# Substitutions in a minibinder against PilZ

The target is the pilus assembly protein PilZ from Desulfuromonadia.

Target sequence: MEIMEQRRFRRVSFVTESFIAAGNQRLKATLEDLSLRGALLTLAEEPPFAPGDSCSVSIALANSNIVLEFEAEVAHLRGMQVGVKIVRIDLDSMTHLRSIIEFNSAEPDEVRKELSFL

Starting binder sequence: GILRRLRDHLRETVMRGEPELARFLANNFLRYLEREGFSDEEIRKARDLLFKFIREAREERAQ

Modelled complex:
């Protein structure tokens, strides 16, 4: 796609365990997208949240003890999908988040060019 | 370029004592390449390169 309409929102696809929690509820979720501004999650059932609700998100990095964690606010709901925006994130989690986003949103032509020199 | 920046980041991650995170980041990048339609040869090349960076960093840390 030549039009960069989605460059502000980076799609990251990986297999991890994710959770979203608010109040006394902690629900397993599938991470659909992740950016420096927020995340898109899918629940197994209709989300018991409303826009503006405070929540926390945790994403276990595969085969490690490292968990990406942040506090968030529910931004929108679409069926079983919950979009959240990051409100607070500690330094370690932000460092991990920046790495994941940077290296999953590289321009494919740039990567092909670099590989061709090897 | 991007591969040099990734090398440097993987090295720093290993030197901090987080080699499993480094492996996660490498595999995540390879999955991104698969989604973007890179050839099997390109992906194999990238895999070999990224895990070489991790091995070299682990050897350096152990010195």
């Amino acid at each position: 796609m030549e039009i960069m309409e989605q460059r502000r929102f980076r799609r990251v696809s990986f297999v991890t365990e994710s959770f979203i929690a608010a109040g006394n509820q902690r629900l397993k979720a599938t991470l659909e997208d992740l950016s420096l501004r927020g995340a898109l999650l899918t629940l197994a059932e209709e989300p018991p949240f409303a826009p503006g609700d405070s929540c926390s998100v945790s994403i276990a990095l595969a085969n490690s003890n490292i968990v990406l964690e942040f506090e968030a606010e529910v931004a929108h709901l679409r069926g079983m999908q919950v979009g959240v925006k990051i409100v607070r994130i500690d330094l370690d989690s932000m460092t991990h988040l920046r790495s994941i986003i940077e290296f999953n949103s590289a321009e494919p032509d740039e990567v092909r060019k670099e590989l061709s020199f090897l | 370029g991007i591969l040099r920046r990734l090398r440097d980041h993987l090295r720093e991650t290993v030197m901090r004592g987080e080699p499993e995170l480094a492996r996660f980041l490498a595999n995540n990048f390879l999955r991104y390449l698969e989604r973007e339609g890179f050839s099997d040869e390109e992906i194999r090349k990238a895999r070999d390169l990224l895990f070489k960076f991790i091995r070299e960093a682990r050897e350096e840390r152990a010195q």

None of these binders has been made or assayed, so every structure and every effect on binding is a prediction.

## R4Y

R4Y is predicted to be harmless. In the binder's first helix, R4 only grazes target E114, and the tyrosine finds no lasting partner, so little changes at the interface. The starting design remains the parent, the best design so far and the basis of the next mutant.

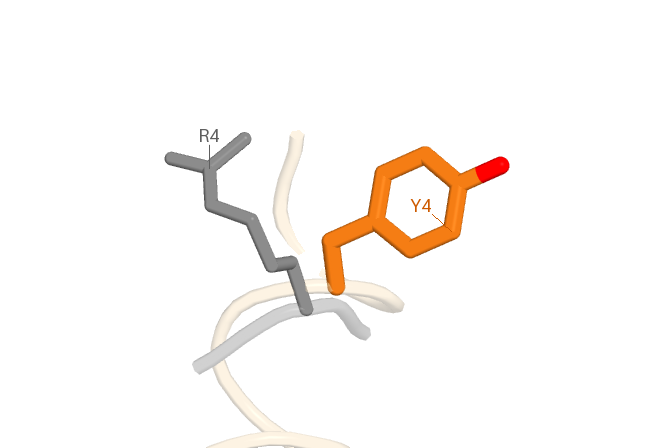
R4Y, with the old side chain in gray and the new in orange; target residues, blue in close-ups, are too distant to appear here. In every panel, a dashed line is a polar contact in that particular model; some don't hold up in repeat predictions, and the text doesn't count them.

## G1A/K45M

The double mutant G1A/K45M ranks level with the parent and is not kept. Binder position 1 brushes target E114 as either residue. In helix 3, methionine gives up the lysine's hydrogen bonds to the backbone of target L115 and L118, which suggests that these bonds are dispensable here.

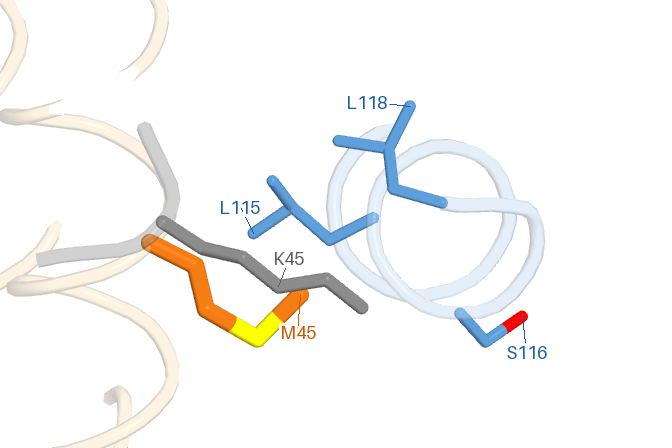
K45M beside target L115, S116 and L118.

## F38E

F38E is predicted to impair binding severely. From the loop after binder helix 2, F38 lies against target P108, V111, R112 and L115. The mutant cannot be placed reliably on the target, so its contacts are unknown, but a carboxylate is probably a poor replacement for a ring on this largely nonpolar patch.

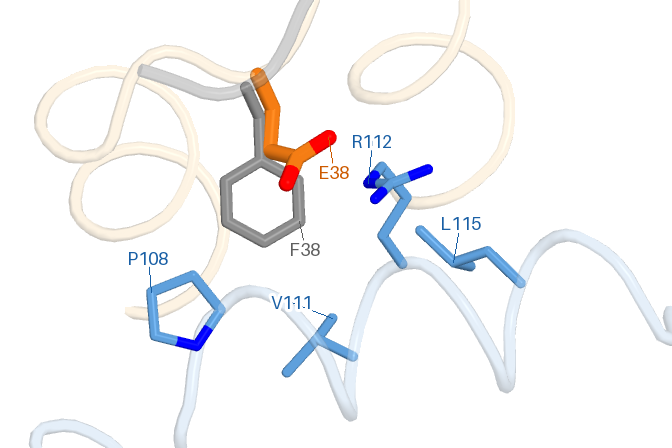
F38E with target P108, V111, R112 and L115.

## R35H

R35H leaves predicted binding about the same, and the parent stands. Binder R35, in helix 2, makes only glancing contact with target R11 and V12. Histidine holds no steady contact, but there is apparently little to lose.

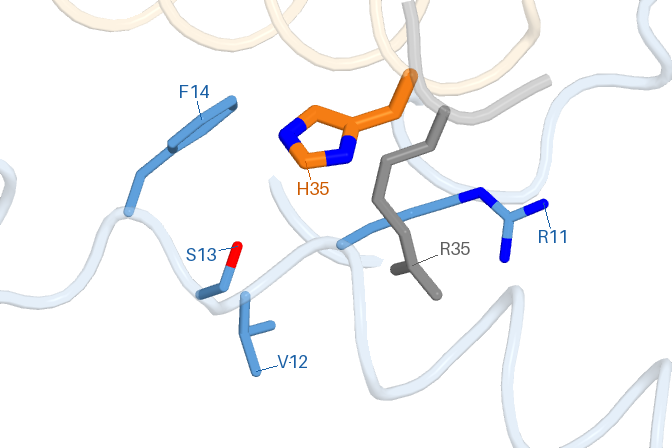
R35H near target R11, V12, S13 and F14.

## E42Y

E42Y ranks far lower than the parent. Binder E42, in helix 3, forms a salt bridge with target R112, whereas the tyrosine mutant has no trustworthy bound arrangement. Lost charge or added bulk could be responsible, and this mutant cannot distinguish them.

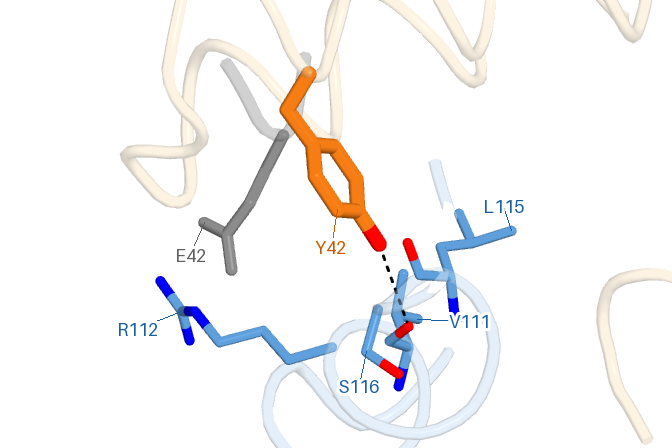
E42Y with target V111, R112, L115 and S116.

## E42D

At the same position, E42D is predicted to be harmless, though it is not adopted. The shorter aspartate loses the bridge to target R112 and rests against L115. The bridge itself therefore seems optional, and the trouble with tyrosine more likely lies in its size or its lack of negative charge.

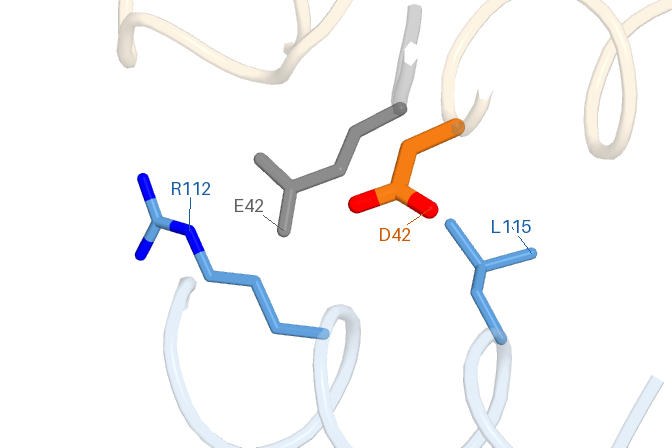
E42D beside target R112 and L115.

## Y32T

Y32T ranks alongside the parent, which stays in place. In binder helix 2, tyrosine leans on target N104 and A106 and hydrogen-bonds to the A106 backbone. Threonine instead touches target F9 and hydrogen-bonds to N104, in what looks like an even trade.

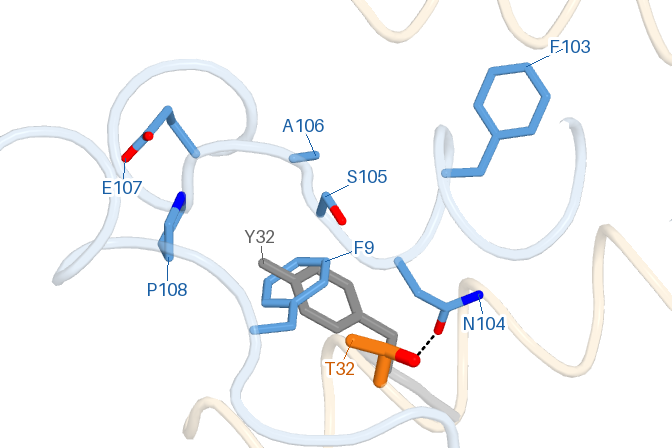
Y32T amid target residues including F9, N104 and A106.

## R4H

R4H makes no appreciable difference to predicted binding and is set aside. A marginal contact with target E114 becomes a hydrogen bond from the binder's backbone. Since arginine, tyrosine and histidine all fare alike, this side chain seems to matter little.

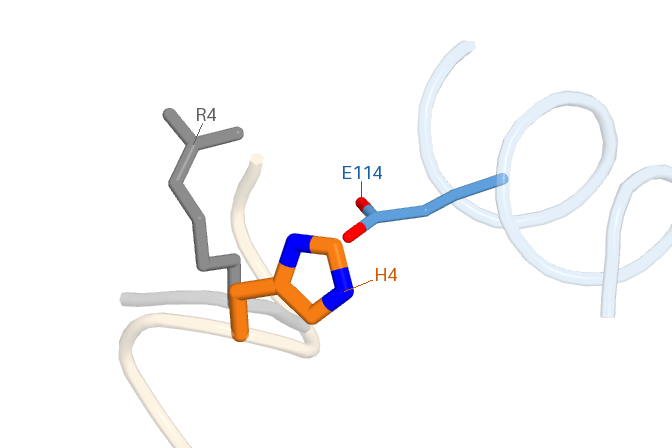
R4H next to target E114.

## L21F

L21F is predicted to improve binding and becomes the new parent. Leucine, in binder helix 2, touches target I66 and H96. Phenylalanine keeps both and also reaches L61, S99 and I100, so the ring probably fills a mostly hydrophobic recess more completely. Nearby, binder E18 gains a hydrogen bond to target H96, although binder F24 loses contact with target A62.

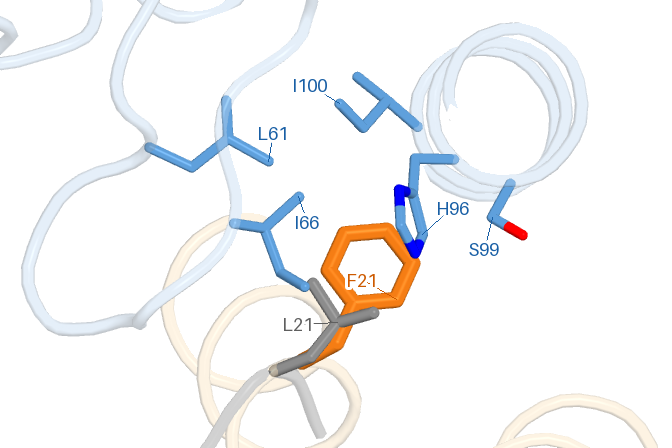
L21F among target L61, I66, H96, S99 and I100.

## I2Y/F21L

I2Y/F21L ranks far below the new parent. In binder helix 1, tyrosine retains the backbone hydrogen bond to target E114 and the contact with V111, while exchanging E110 for A106. Restoring leucine at binder position 21 forfeits target L61, S99 and I100. That reversal plausibly explains part of the drop, but the tyrosine's share cannot be separated.

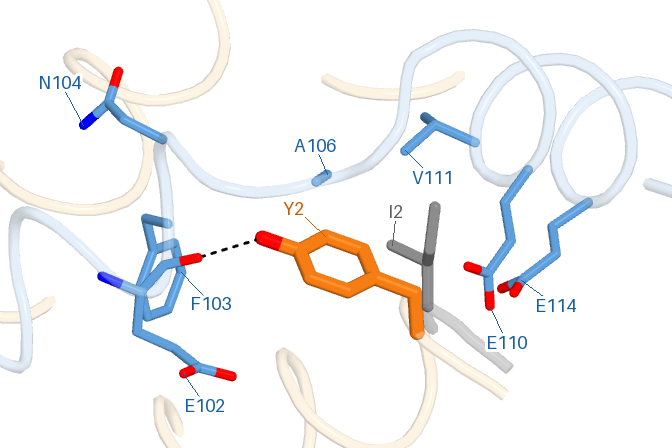
I2Y with target residues including A106, E110, V111 and E114.

## Y32N

Y32N is predicted to improve binding greatly, and it joins L21F in the parent. The tyrosine's hydrogen bond to the backbone of target A106 gives way to one between asparagine and target N104. Elsewhere, binder N27 meets target F14, and binder E36 gains a backbone hydrogen bond to target R112.

A compact amide, able both to donate and to accept hydrogen bonds, may let helix 2 settle more favorably. Yet threonine also bonds to target N104, without benefit in the earlier parent, so that bond alone does not explain the gain. Its geometry or the presence of binder F21 may matter.

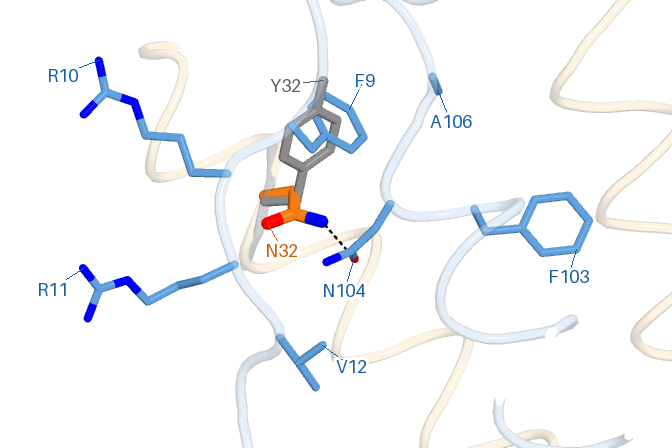
Y32N with target residues including F9, N104 and A106.

## E18Q

E18Q is predicted to be harmful. From the loop before binder helix 2, E18 hydrogen-bonds to target H96, while glutamine only skims D92 and H96. The two side chains are nearly the same size, which points to the carboxylate as the better partner for the histidine.

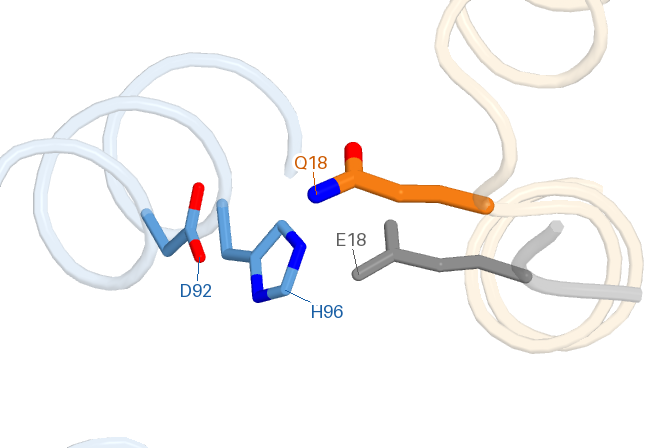
E18Q near target D92 and H96.

## L25H/E42W

Together, L25H/E42W are predicted to impair binding sharply. Binder L25, in helix 2, sits against target S99 and I100. Histidine preserves those contacts and adds a hydrogen bond to S99, but binder F21 loses touch with that serine. Tryptophan at binder position 42 spreads over target R112, L115 and S116, where glutamate makes only slight contact in this parent.

The added contacts evidently do not pay off. Burying a polar ring at 25 or putting an aromatic in place of the acid at 42 could each be costly.

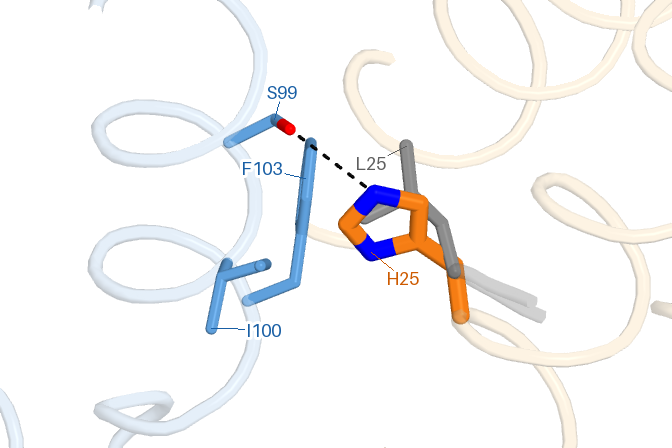
L25H beside target S99, I100 and F103.

## E20G/F53A

E20G/F53A ranks higher, and both substitutions pass into the parent. Near the start of binder helix 2, E20 rests on target S64, while glycine scarcely reaches N63 and S64. Binder position 53, in helix 3, has no stable target contact as either residue. Binder R4 gains a backbone hydrogen bond to target E114, but the contacts offer no clear explanation, and neither substitution can be credited alone.

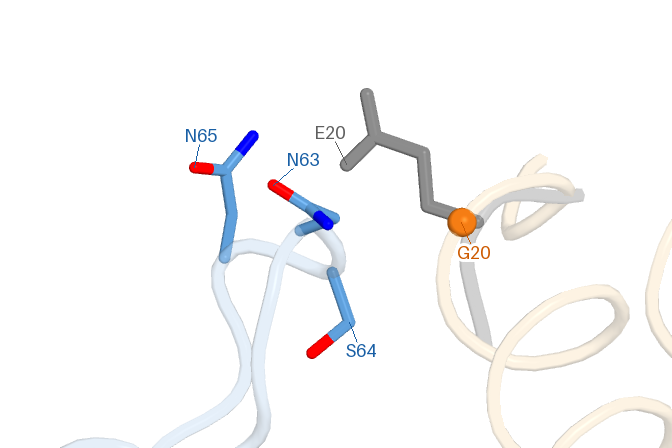
E20G near target N63, S64 and N65.

## L25W/K45D

L25W/K45D is predicted to be very harmful. Tryptophan extends beyond target S99 and I100 to F14 and F103, but the hydrogen bonds from binder H9 to target S99 and from binder E18 to target H96 disappear, as if the large ring were wedging the surfaces apart. Aspartate also loses the lysine's hydrogen bond to the backbone of target L118, so either substitution may contribute.

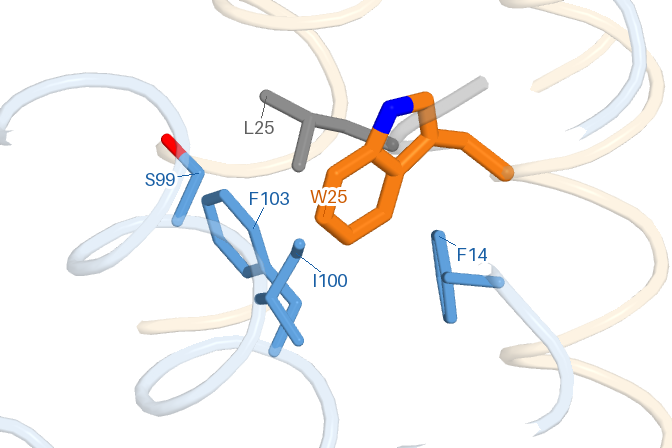
L25W among target F14, S99, I100 and F103.

## L25K

The single substitution L25K ranks far lower than the parent. Lysine stays against target S99 and hydrogen-bonds to it, but loses the leucine's contact with target I100. That bond probably cannot repay the cost of burying a charge. This fits the histidine and tryptophan mutants, suggesting that binder position 25 needs a nonpolar side chain of moderate size.

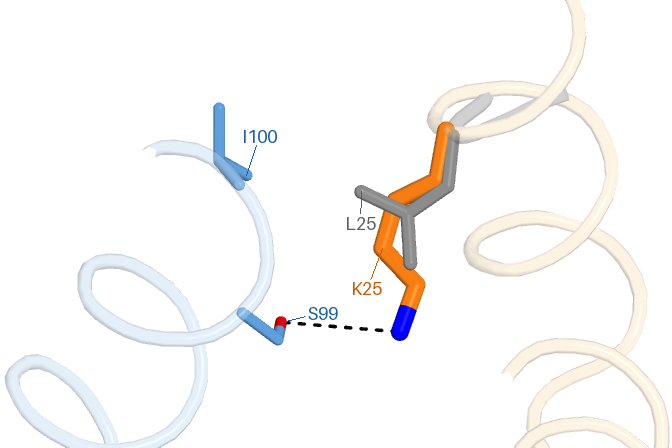
L25K beside target S99 and I100.

## The final design: E20G/L21F/Y32N/F53A

The best design of the series carries E20G/L21F/Y32N/F53A. It ranks far higher than the start, and its interface is predicted with confidence.

Final binder sequence: GILRRLRDHLRETVMRGEPGFARFLANNFLRNLEREGFSDEEIRKARDLLFKAIREAREERAQ

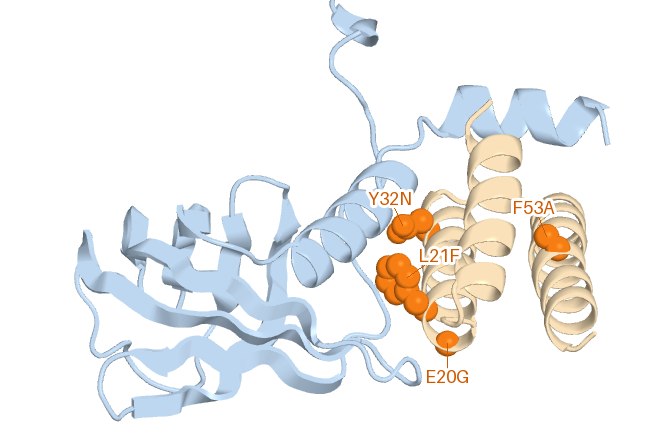
The final complex, with the target in pale blue, the binder in pale orange and the side chains changed by E20G/L21F/Y32N/F53A as orange spheres.

## What PilZ wants from a binder

The predictions favor a hydrophobic face on binder helix 2, where F21, F24 and L25 together cover target F14, L61, I66 and I100. Phenylalanine does better than leucine at 21, while leucine remains the best residue tried at 25. Binder F38 appears to provide another anchor, against target P108, V111, R112 and L115.

Around these anchors, the models prefer asparagine at binder position 32, facing target N104, and glutamate at 18, facing target H96. Helix 1 adds a salt bridge from R5 to target E102, a hydrogen bond from H9 to target S99 and backbone bonds to target E114, though no mutant isolates their worth. Binder G20 and A53 are favored as a pair, and positions 4 and 35 tolerate the replacements tried.

The predictions argue against charge in place of binder L25 or F38, against neutralizing E18, and against a large aromatic at 42, where either acid serves. Polar or oversized rings at 25 are also suspect, although that evidence comes from double mutants. Added contacts seem to help only when the side chain suits the size and polarity of its site.